Variants of a minibinder against a uracil DNA glycosylase superfamily protein

The target was a uracil DNA glycosylase superfamily protein from Eubacteriales.

Target sequence: MRKTMEQIVLEGQVAKCRSIEELYVLWELMQQMEEDPFGNTCYPELDQRNFHVDGIADPEHYDGTLYILKETNMRKMIQKGETMPVVSDIRADFLSGKSPSGRVEYLDYLTSMQKILWEEKHPGEECRLPGKKLREKAAVLYINKRGGKGAADEISMDYGQYYIEFIKKQIRLLNPKTVVCCGEDLFRLIVMEVFQNKKQKKNREIYMKWKDLVRGDVFFADRDYRPVKETKKDEAEVRVVRMWNPSYRVNNGQYVSLEEYLKEFKRRLSGEEENKQGEQWNMDRTVENLQPETNNEEKADIEEADVKETDSEKME

Starting binder sequence: MLVKFLIDVLKSLSLKQKKKLVRLYGEDNSVEKLIEHFEKRGYVSENDPDYKELRETLERIIKEVENA

In silico complex, binder last:
């Protein structure tokens, strides 16, 4: 999607932003000025003024863990004719285990991952912190700040590519040490656009380097966001971990249980490879497609069924 | 400093962008509605030392939009 000169001029001010707040002012203005191709054409039933303020949940307790997600799912609100507030600060909702649509199961998965990270830092101890205390240590980044219907992966990824300079700056300002990308497409976007220099992403040589640099589901980078080889991971400042989207956890045609999800998260954090069986590049295996995805509905049906599997809100 | 940054960005907008801004948030070409939007976002409060300059910038934007 091409940007107008007016949009390029606004985007050029990203470099001047010194804080998340300045970045969001600029981002919201660019999003709202209608030059954005994702306005009426994507979700005509959503308010185009919608801008979900995400980021550090609690600046006093932030530990450098960043969870990256595609978008909030606003389908229930659309079906009921409800209107989202034009100004929406989702950080307080995140602390409470919610999205703008209310309680969502995928945030329980993030809370469980945060528990694992706490235990990594405290070997031999069992974490007994309540979920809110775990979530206040994290930041959350939704790629599509306008929100969506949960079924349009292509729209969220197109949004991310369109606003990539803002996302790069947001991540730099958040300054994370562990980045968890909840989805293969997110991981690929973030590693290729944020954590690799621009010279490496063009053409076939960049594609081959991606395969050599990222083996499996973890990527390591230095403080300038340049790749660090796995053999030198102790010199890395940032680790970027790919996980399944908690709302769509399919591995080889089967849903992944919470227990298996978390076991795999632990393995990926260490950079352990399990299997050293040579080429464990799961980009091809996870999607099982040789071409970019254009479908949406089969994945959406699976995600909805999995999300509707009851639950956990019973724990009060 | 956030308000000064916002002022600089508003001044950099094209006429088309200014028209869209007023259409979305400046109901009846009201500077009060435009300011209300930014206050609701938490970008400014009445106690901000640059509040007056922000208001003047928005008034100028509205006048520019009306004259186009």
């Amino acid at each position: 999607m091409r940007k107008t000169m007016e949009q390029i001029v606004l985007e050029g001010q990203v470099a001047k932003c010194r804080s998340i707040e300045e970045l969001y002012v600029l981002w919201e203005l660019m999003q709202q000025m209608e030059e954005d191709p994702f306005g009426n054409t994507c979700y005509p039933e959503l308010d185009q003024r919608n801008f979900h303020v995400d980021g550090i949940a609690d600046p006093e307790h932030y530990d450098g863990t960043l969870y990256i997600l595609k978008e909030t799912n606003m389908r229930k609100m659309i079906q009921k004719g409800e209107t989202m507030p034009v100004v929406s600060d989702i950080r307080a909702d995140f602390l409470s285990g919610k999205s703008p649509s209310g309680r969502v199961e995928y945030l329980d998965y993030l809370t469980s991952m945060q528990k694992i990270l706490w235990e990594e830092k405290h070997p031999g101890e069992e974490c007994r912190l309540p979920g809110k205390k775990l979530r206040e240590k994290a930041a959350v980044l939704y790629i599509n700040k306008r929100g969506g219907k949960g079924a349009a992966d292509e729209i969220s990824m197109d949004y991310g590519q369109y606003y990539i300079e803002f996302i790069k700056k947001q991540i730099r300002l958040l300054n994370p040490k562990t980045v968890v990308c909840c989805g293969e497409d997110l991981f690929r976007l973030i590693v290729m656009e944020v954590f690799q220099n621009k010279k490496q992403k063009k053409n076939r040589e960049i594609y081959m380097k991606w395969k050599d640099l990222v083996r499996g589901d973890v990527f390591f980078a230095d403080r300038d966001y340049r790749p660090v080889k796995e053999t030198k991971k102790d010199e890395a400042e940032v680790r970027v971990v790919r996980m399944w989207n908690p709302s769509y956890r399919v591995n080889n045609g089967q849903y992944v249980s919470l227990e298996e999800y978390l076991k795999e998260f632990k393995r990926r954090l260490s950079g352990e490879e399990e299997n050293k069986q040579g080429e464990q590049w799961n980009m091809d295996r996870t999607v099982e497609n040789l071409q970019p995805e254009t479908n949406n509905e089969e994945k959406a049906d699976i995600e909805e069924a999995d999300v509707k599997e009851t639950d956990s809100e019973k724990m009060e | 400093m956030l308000v000064k940054f916002l002022i600089d960005v508003l001044k950099s907008l094209s006429l088309k962008q200014k028209k869209k801004l007023v259409r979305l948030y400046g109901e009846d070409n009201s500077v009060e509605k435009l300011i209300e939007h930014f206050e609701k976002r938490g970008y400014v409060s009445e106690n901000d030392p640059d509040y007056k300059e922000l208001r003047e910038t928005l008034e100028r934007i509205i006048k520019e939009v009306e004259n186009a």

The structures and binding effects reported here, however plausible, are predictions and were not measured.

The first variant carried L21P in binder helix 2 and scored below the starting design, which remained the reference, meaning the best design so far. L21 had only grazed target L29 and M33, and proline made no lasting contact. The binder shifted on the target, its H37 gaining a hydrogen bond to target E28 while its K20 lost contact with target M33. Proline lacks the backbone NH needed for helical hydrogen bonding, so distortion of helix 2 was a likely cause.

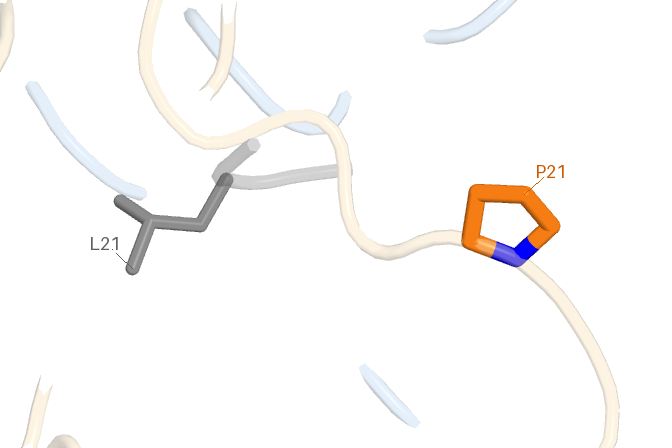
L21P, with the old binder laid onto the new pose, the old side chain in gray and the new one in orange; target residues, blue in close-ups, are too distant to be drawn here. Dashes in these pictures mark polar contacts in a single prediction; the text counts only contacts that most of the models share.

S14N, in the loop after binder helix 1, together with Q17N in helix 2, gave a much poorer predicted binder. S14 had rested against target E6, and Q17 against target E6 and M33. Both asparagines formed hydrogen bonds to E6, and N17 still touched M33, so the contacts did not explain the large decline. In general, exposed hydrogen bonds can add little because they replace bonds to water.

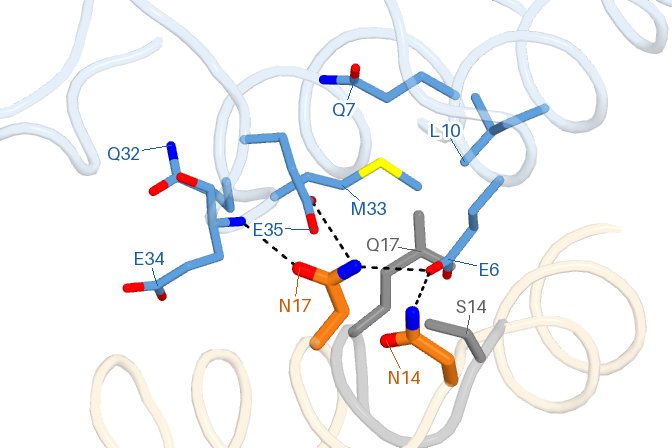
S14N and Q17N, shown with target residues including E6, Q7, L10 and M33.

With K16Y in helix 2, predicted binding was reduced. The lysine had formed a salt bridge with E35 in a target loop, whereas tyrosine made only marginal contact with that residue. The loss of a positive charge opposite the glutamate probably accounted for the difference.

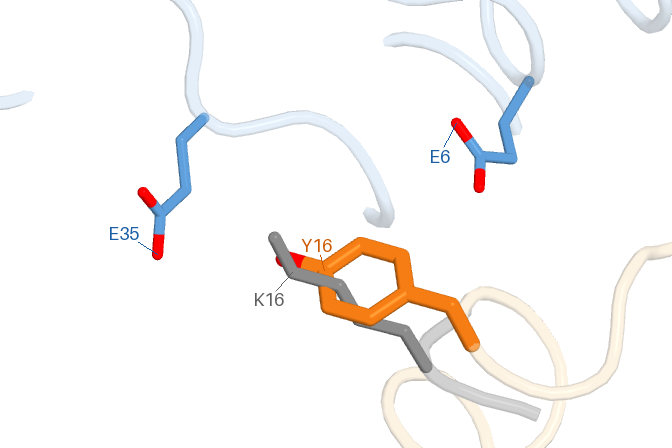
K16Y beside target E6 and E35.

A variant combining K20Y in helix 2 with H37R in helix 3 scored far below the reference. Binder K20 had lain against target Q32 and M33, and binder H37 had just brushed target E28. The variant could not be placed reliably on the target, so there were no new contacts to interpret, and the effects of the two edits could not be separated.

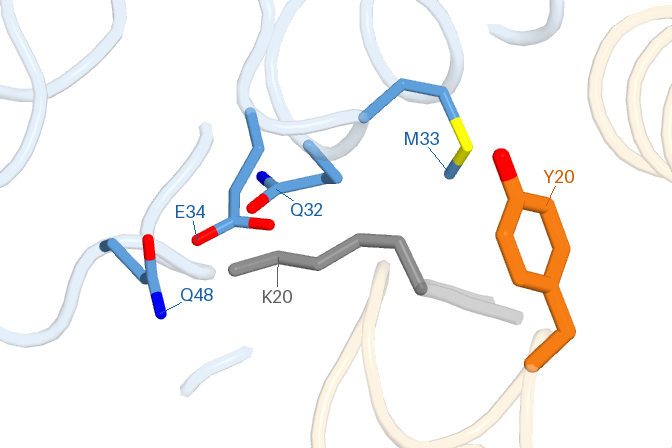
K20Y near target Q32, M33, E34 and Q48, with the variant laid onto the pose of the reference.

K20F alone was predicted to be severely damaging. Phenylalanine kept the lysine's contacts with target Q32 and M33 and added target E34, while binder F5 gained contact with target V25. Lost packing was therefore no explanation. One possibility was that a flexible, positive side chain suited the neighborhood of the target's acidic E34 and E35 better than a rigid, nonpolar ring did.

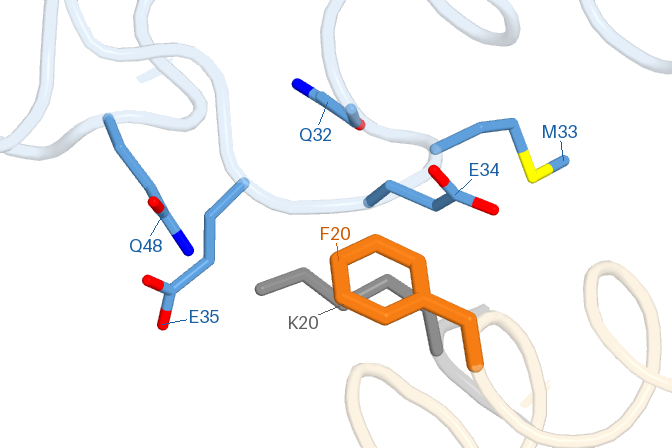
K20F with target Q32, M33, E34, E35 and Q48.

The F5R variant, edited in helix 1, was predicted to bind far more weakly. F5 had sat against target C17, E22 and L26, and with arginine in its place no dependable binding arrangement emerged. Although arginine could in principle pair with E22, the cysteine and leucine offered a nonpolar surface that probably suited a phenyl ring much better than a charged group.

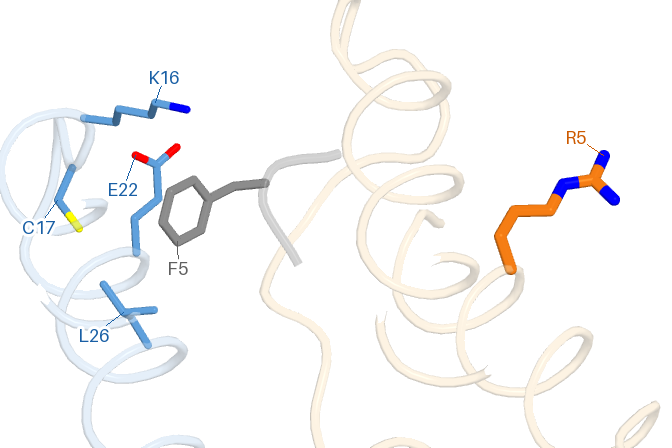
F5R among target K16, C17, E22 and L26, with the variant superimposed on the pose of the reference.

Q17V in helix 2 produced a poorer predicted binder. Valine retained the glutamine's contact with target M33 but no longer reached target E6. Elsewhere, binder F5 exchanged target C17 for V25, binder L6 and K20 lost target V25 and M33 respectively, and the backbone of binder L24 gained a hydrogen bond to target R49. Valine is short and branches close to the backbone, which may have suited both the helix and the span between E6 and M33 less well.

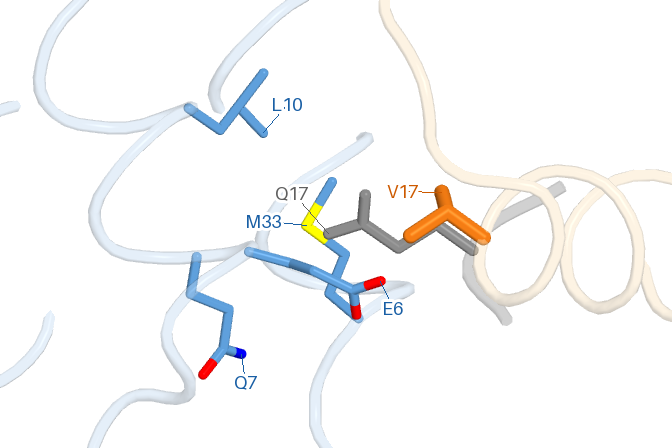
Q17V with target E6, Q7, L10 and M33.

L21W in helix 2 improved predicted binding, and this variant became the reference. Where leucine had scarcely reached the target, tryptophan lay against target L29, Q32 and M33 and formed a hydrogen bond to Q32. Binder L10 also gained contact with target L29, binder H37 a hydrogen bond to target E28, and binder R41 contact with target F51. The indole apparently filled unused space along the target helix, offering a broad nonpolar face and a hydrogen bond donor while, unlike proline, remaining compatible with a helical backbone.

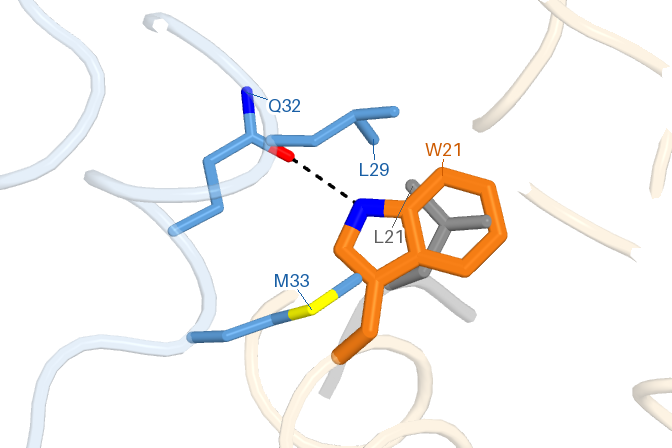
L21W beside target L29, Q32 and M33.

Added to this reference, the loop edit S14L greatly reduced predicted binding. Serine had touched target E6 only lightly in this model, and leucine made fuller contact with it. However, binder L10 and F38 lost contact with target L29, and binder L24 with target R49. A bulkier residue in the loop may have disturbed the seating of the helices, a reading also compatible with the earlier variant containing S14N.

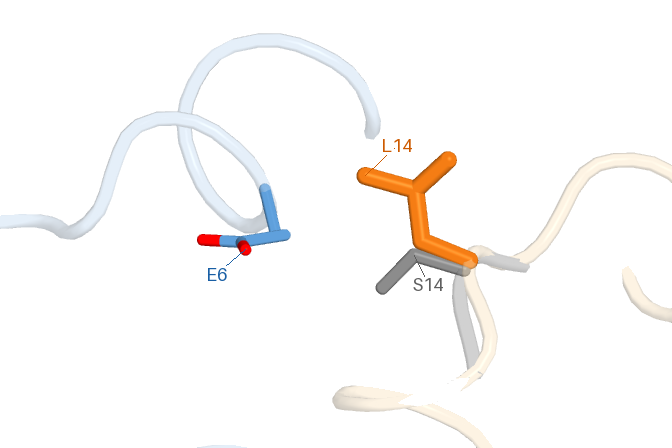
S14L next to target E6.

The combination of S30I in helix 3 and R41P in the following loop scored above the reference, and both edits were carried forward with L21W. Binder position 30 had no persistent target contact before or after. R41 had touched target E28 and F51, forming a salt bridge to the former and a hydrogen bond to the backbone of the latter, whereas proline rested on target V87 alone. Binder F38 also lost contact with target L29. These changes did not explain the gain. Proline may have stiffened the loop, but neither edit was tested alone.

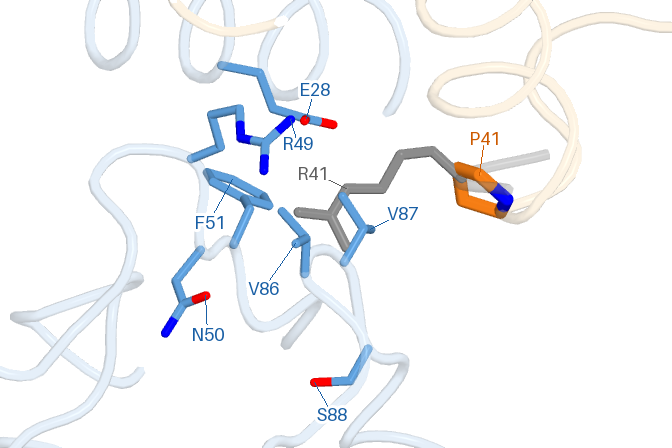
R41P with target residues including E28, F51, V86 and V87.

S12T in helix 1 left predicted binding essentially unchanged and was not retained. The serine's hydrogen bond to target Q13 gave way to a glancing contact from threonine, suggesting that this bond contributed little.

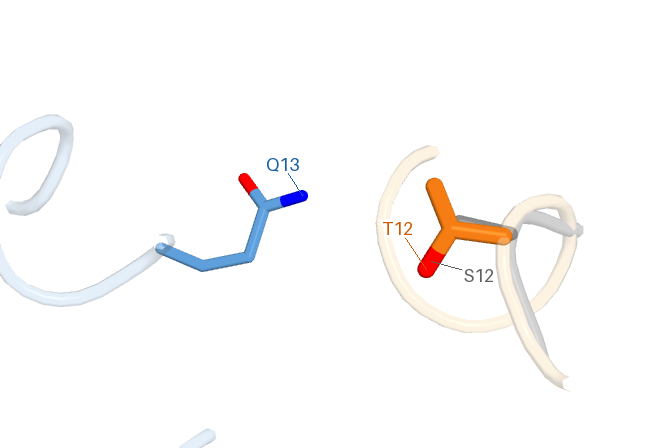
S12T beside target Q13.

Together, F5Y and L6Y in helix 1 made a far poorer predicted binder. F5 had contacted target C17, E22 and L26, and L6 had contacted target V25, but the variant had no well-defined position on the target. Added bulk and hydroxyl groups may have been hard to accommodate on this largely nonpolar patch. That would agree with the F5R result, although either tyrosine could have been responsible.

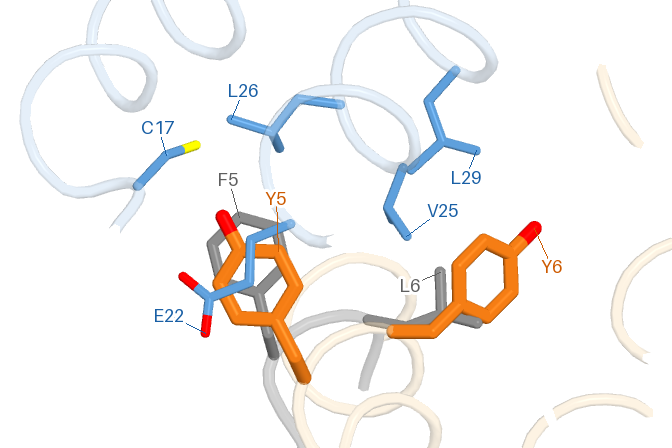
F5Y and L6Y with target C17, E22, V25, L26 and L29, the variant being overlaid on the pose of the reference.

A variant with L2I in helix 1 and L24Q in helix 2 was predicted to bind more weakly. Isoleucine kept the contacts of L2 with target E21, E22 and V25. L24 had lain against target Q32, Q48 and R49; glutamine lost Q48 but added a hydrogen bond to the backbone of Q32 and, through its own backbone, another to R49. The polar contacts may not have made up for the leucine's packing, though a cost from isoleucine could not be excluded.

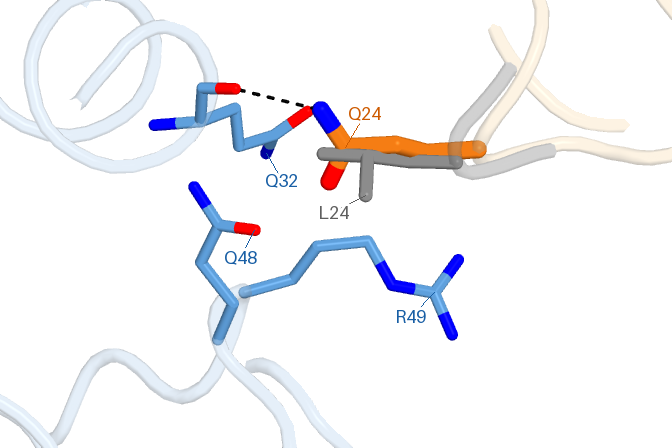
L24Q with target Q32, Q48 and R49.

Y25N in helix 2 was predicted to be damaging. Tyrosine had packed against target Q32 and R49 and formed a hydrogen bond to Q32. Asparagine formed hydrogen bonds to both but lost the packing. Farther away, binder Y43 gained contact with target E21 and binder L2 lost target V25. The broad surface of the ring seemed to be worth more here than an additional polar bond.

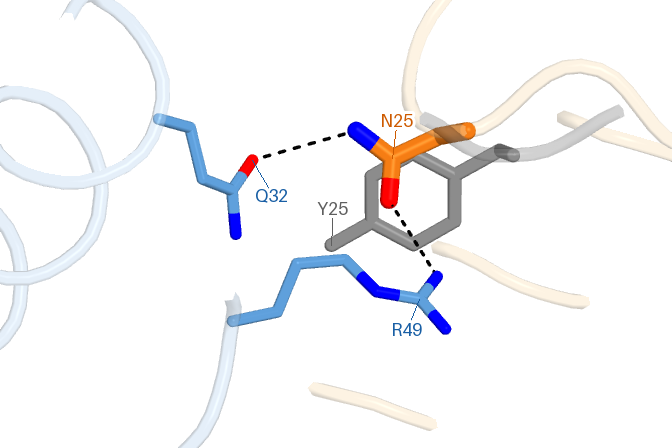
Y25N beside target Q32 and R49.

Predicted binding was also reduced when Y25F in helix 2 was paired with H37Y in helix 3. Phenylalanine kept contact with target R49 but lost both the packing and the hydrogen bond to target Q32. Binder Y37 preserved the histidine's hydrogen bond to target E28, added one to Q32, and rested on target V87 in place of V86. Binder Y43 gained a hydrogen bond to target E28, while binder V9 lost target L29. Removing the hydroxyl of Y25 may have mattered, but its effect was not isolated.

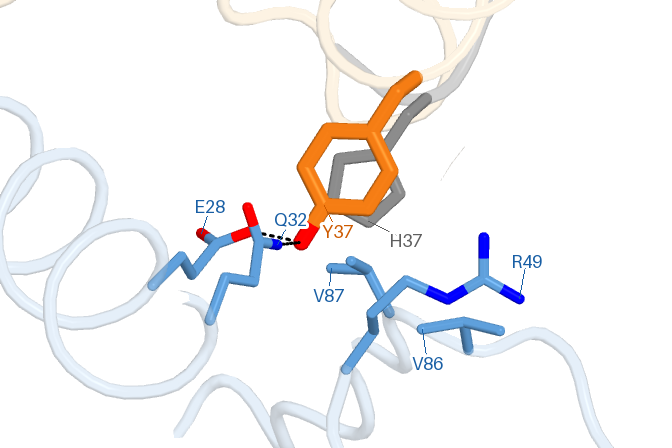
H37Y among target E28, Q32, R49, V86 and V87.

The variant carrying Q17I in helix 2 and K40M in helix 3 scored far below the reference. Isoleucine still touched target E6 and M33 but could not make the glutamine's hydrogen bond to the E6 backbone, and binder W21 lost contact with M33. Binder K40 had made no stable contact, and methionine only skimmed target V87. In light of Q17V, a branched, nonpolar residue at position 17 was a plausible contributor, although K40M may have shared in the effect.

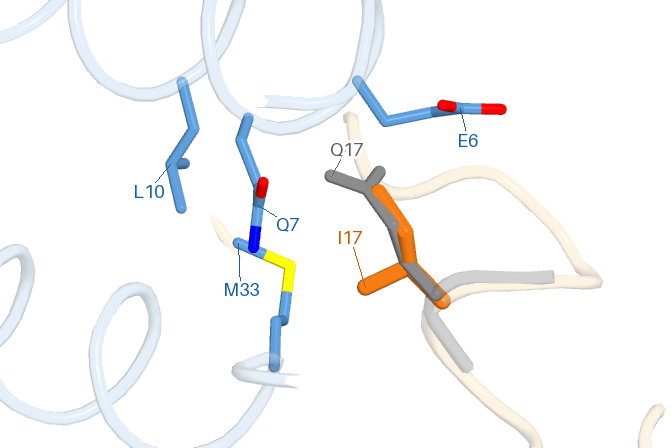
Q17I with target E6, Q7, L10 and M33.

L13Y, in the loop after helix 1, combined with K20R in helix 2, was predicted to be strongly damaging. Tyrosine kept the leucine's contacts with target L10 and M33 and added target L29. Arginine replaced the lysine's packing against M33 with a hydrogen bond to its backbone and a contact with target E35. Meanwhile, binder F5 lost target C17, and binder Q17 lost its hydrogen bond to the backbone of target E6. Either larger side chain may have crowded the region around M33; keeping a positive charge at position 20 was not sufficient in this pairing.

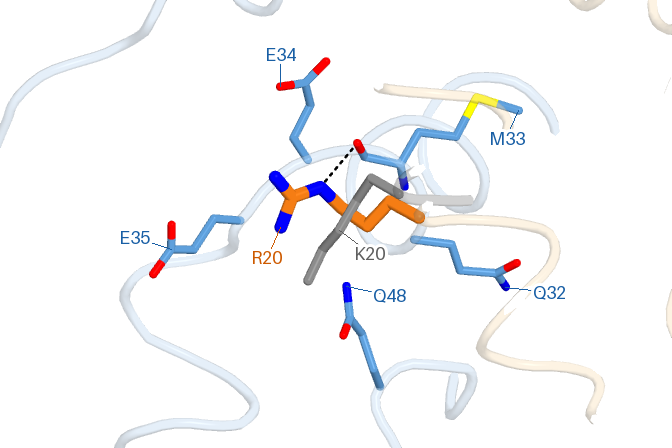
K20R with target Q32, M33, E34, E35 and Q48.

The best design overall carried L21W, S30I and R41P. It scored far above the starting design, and its interface was predicted with confidence.

Final binder sequence: MLVKFLIDVLKSLSLKQKKKWVRLYGEDNIVEKLIEHFEKPGYVSENDPDYKELRETLERIIKEVENA

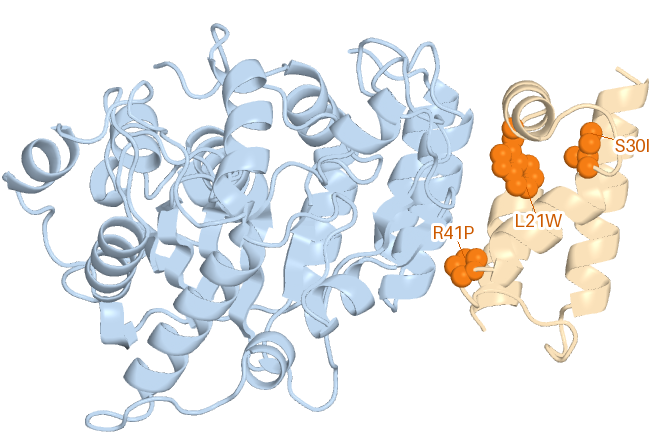
The whole final complex, with the target in pale blue, the binder in pale orange and the side chains that differ from the start as orange spheres.

Taken together, the predictions favored a binder that covered the nonpolar helical face formed by target V25, L26, L29 and M33. Binder helix 1 did so with L2, F5, L6, V9 and L10, supported by the loop residues L13 and Y43, and a nonpolar ring was strongly preferred to arginine at position 5. In binder helix 2, the predictions favored tryptophan at 21 against target L29, Q32 and M33, tyrosine at 25 against target Q32 and R49, and a long, polar glutamine at 17 spanning target E6 and M33. They also favored a small serine at binder position 14 and lysines at 16 and 20, near the target's acidic loop, although the K16 salt bridge was not among the final contacts. Support for binder L13, L24, I30, H37 and P41 came only from paired edits, and position 12 tolerated threonine.

The predictions argued against proline at position 21 within helix 2, aromatic rings in place of the two lysines, extra bulk in the loop after helix 1, and branched nonpolar residues at 17. They also disfavored trading broad packing for additional hydrogen bonds, since several variants gained such bonds and were still poorer predicted binders.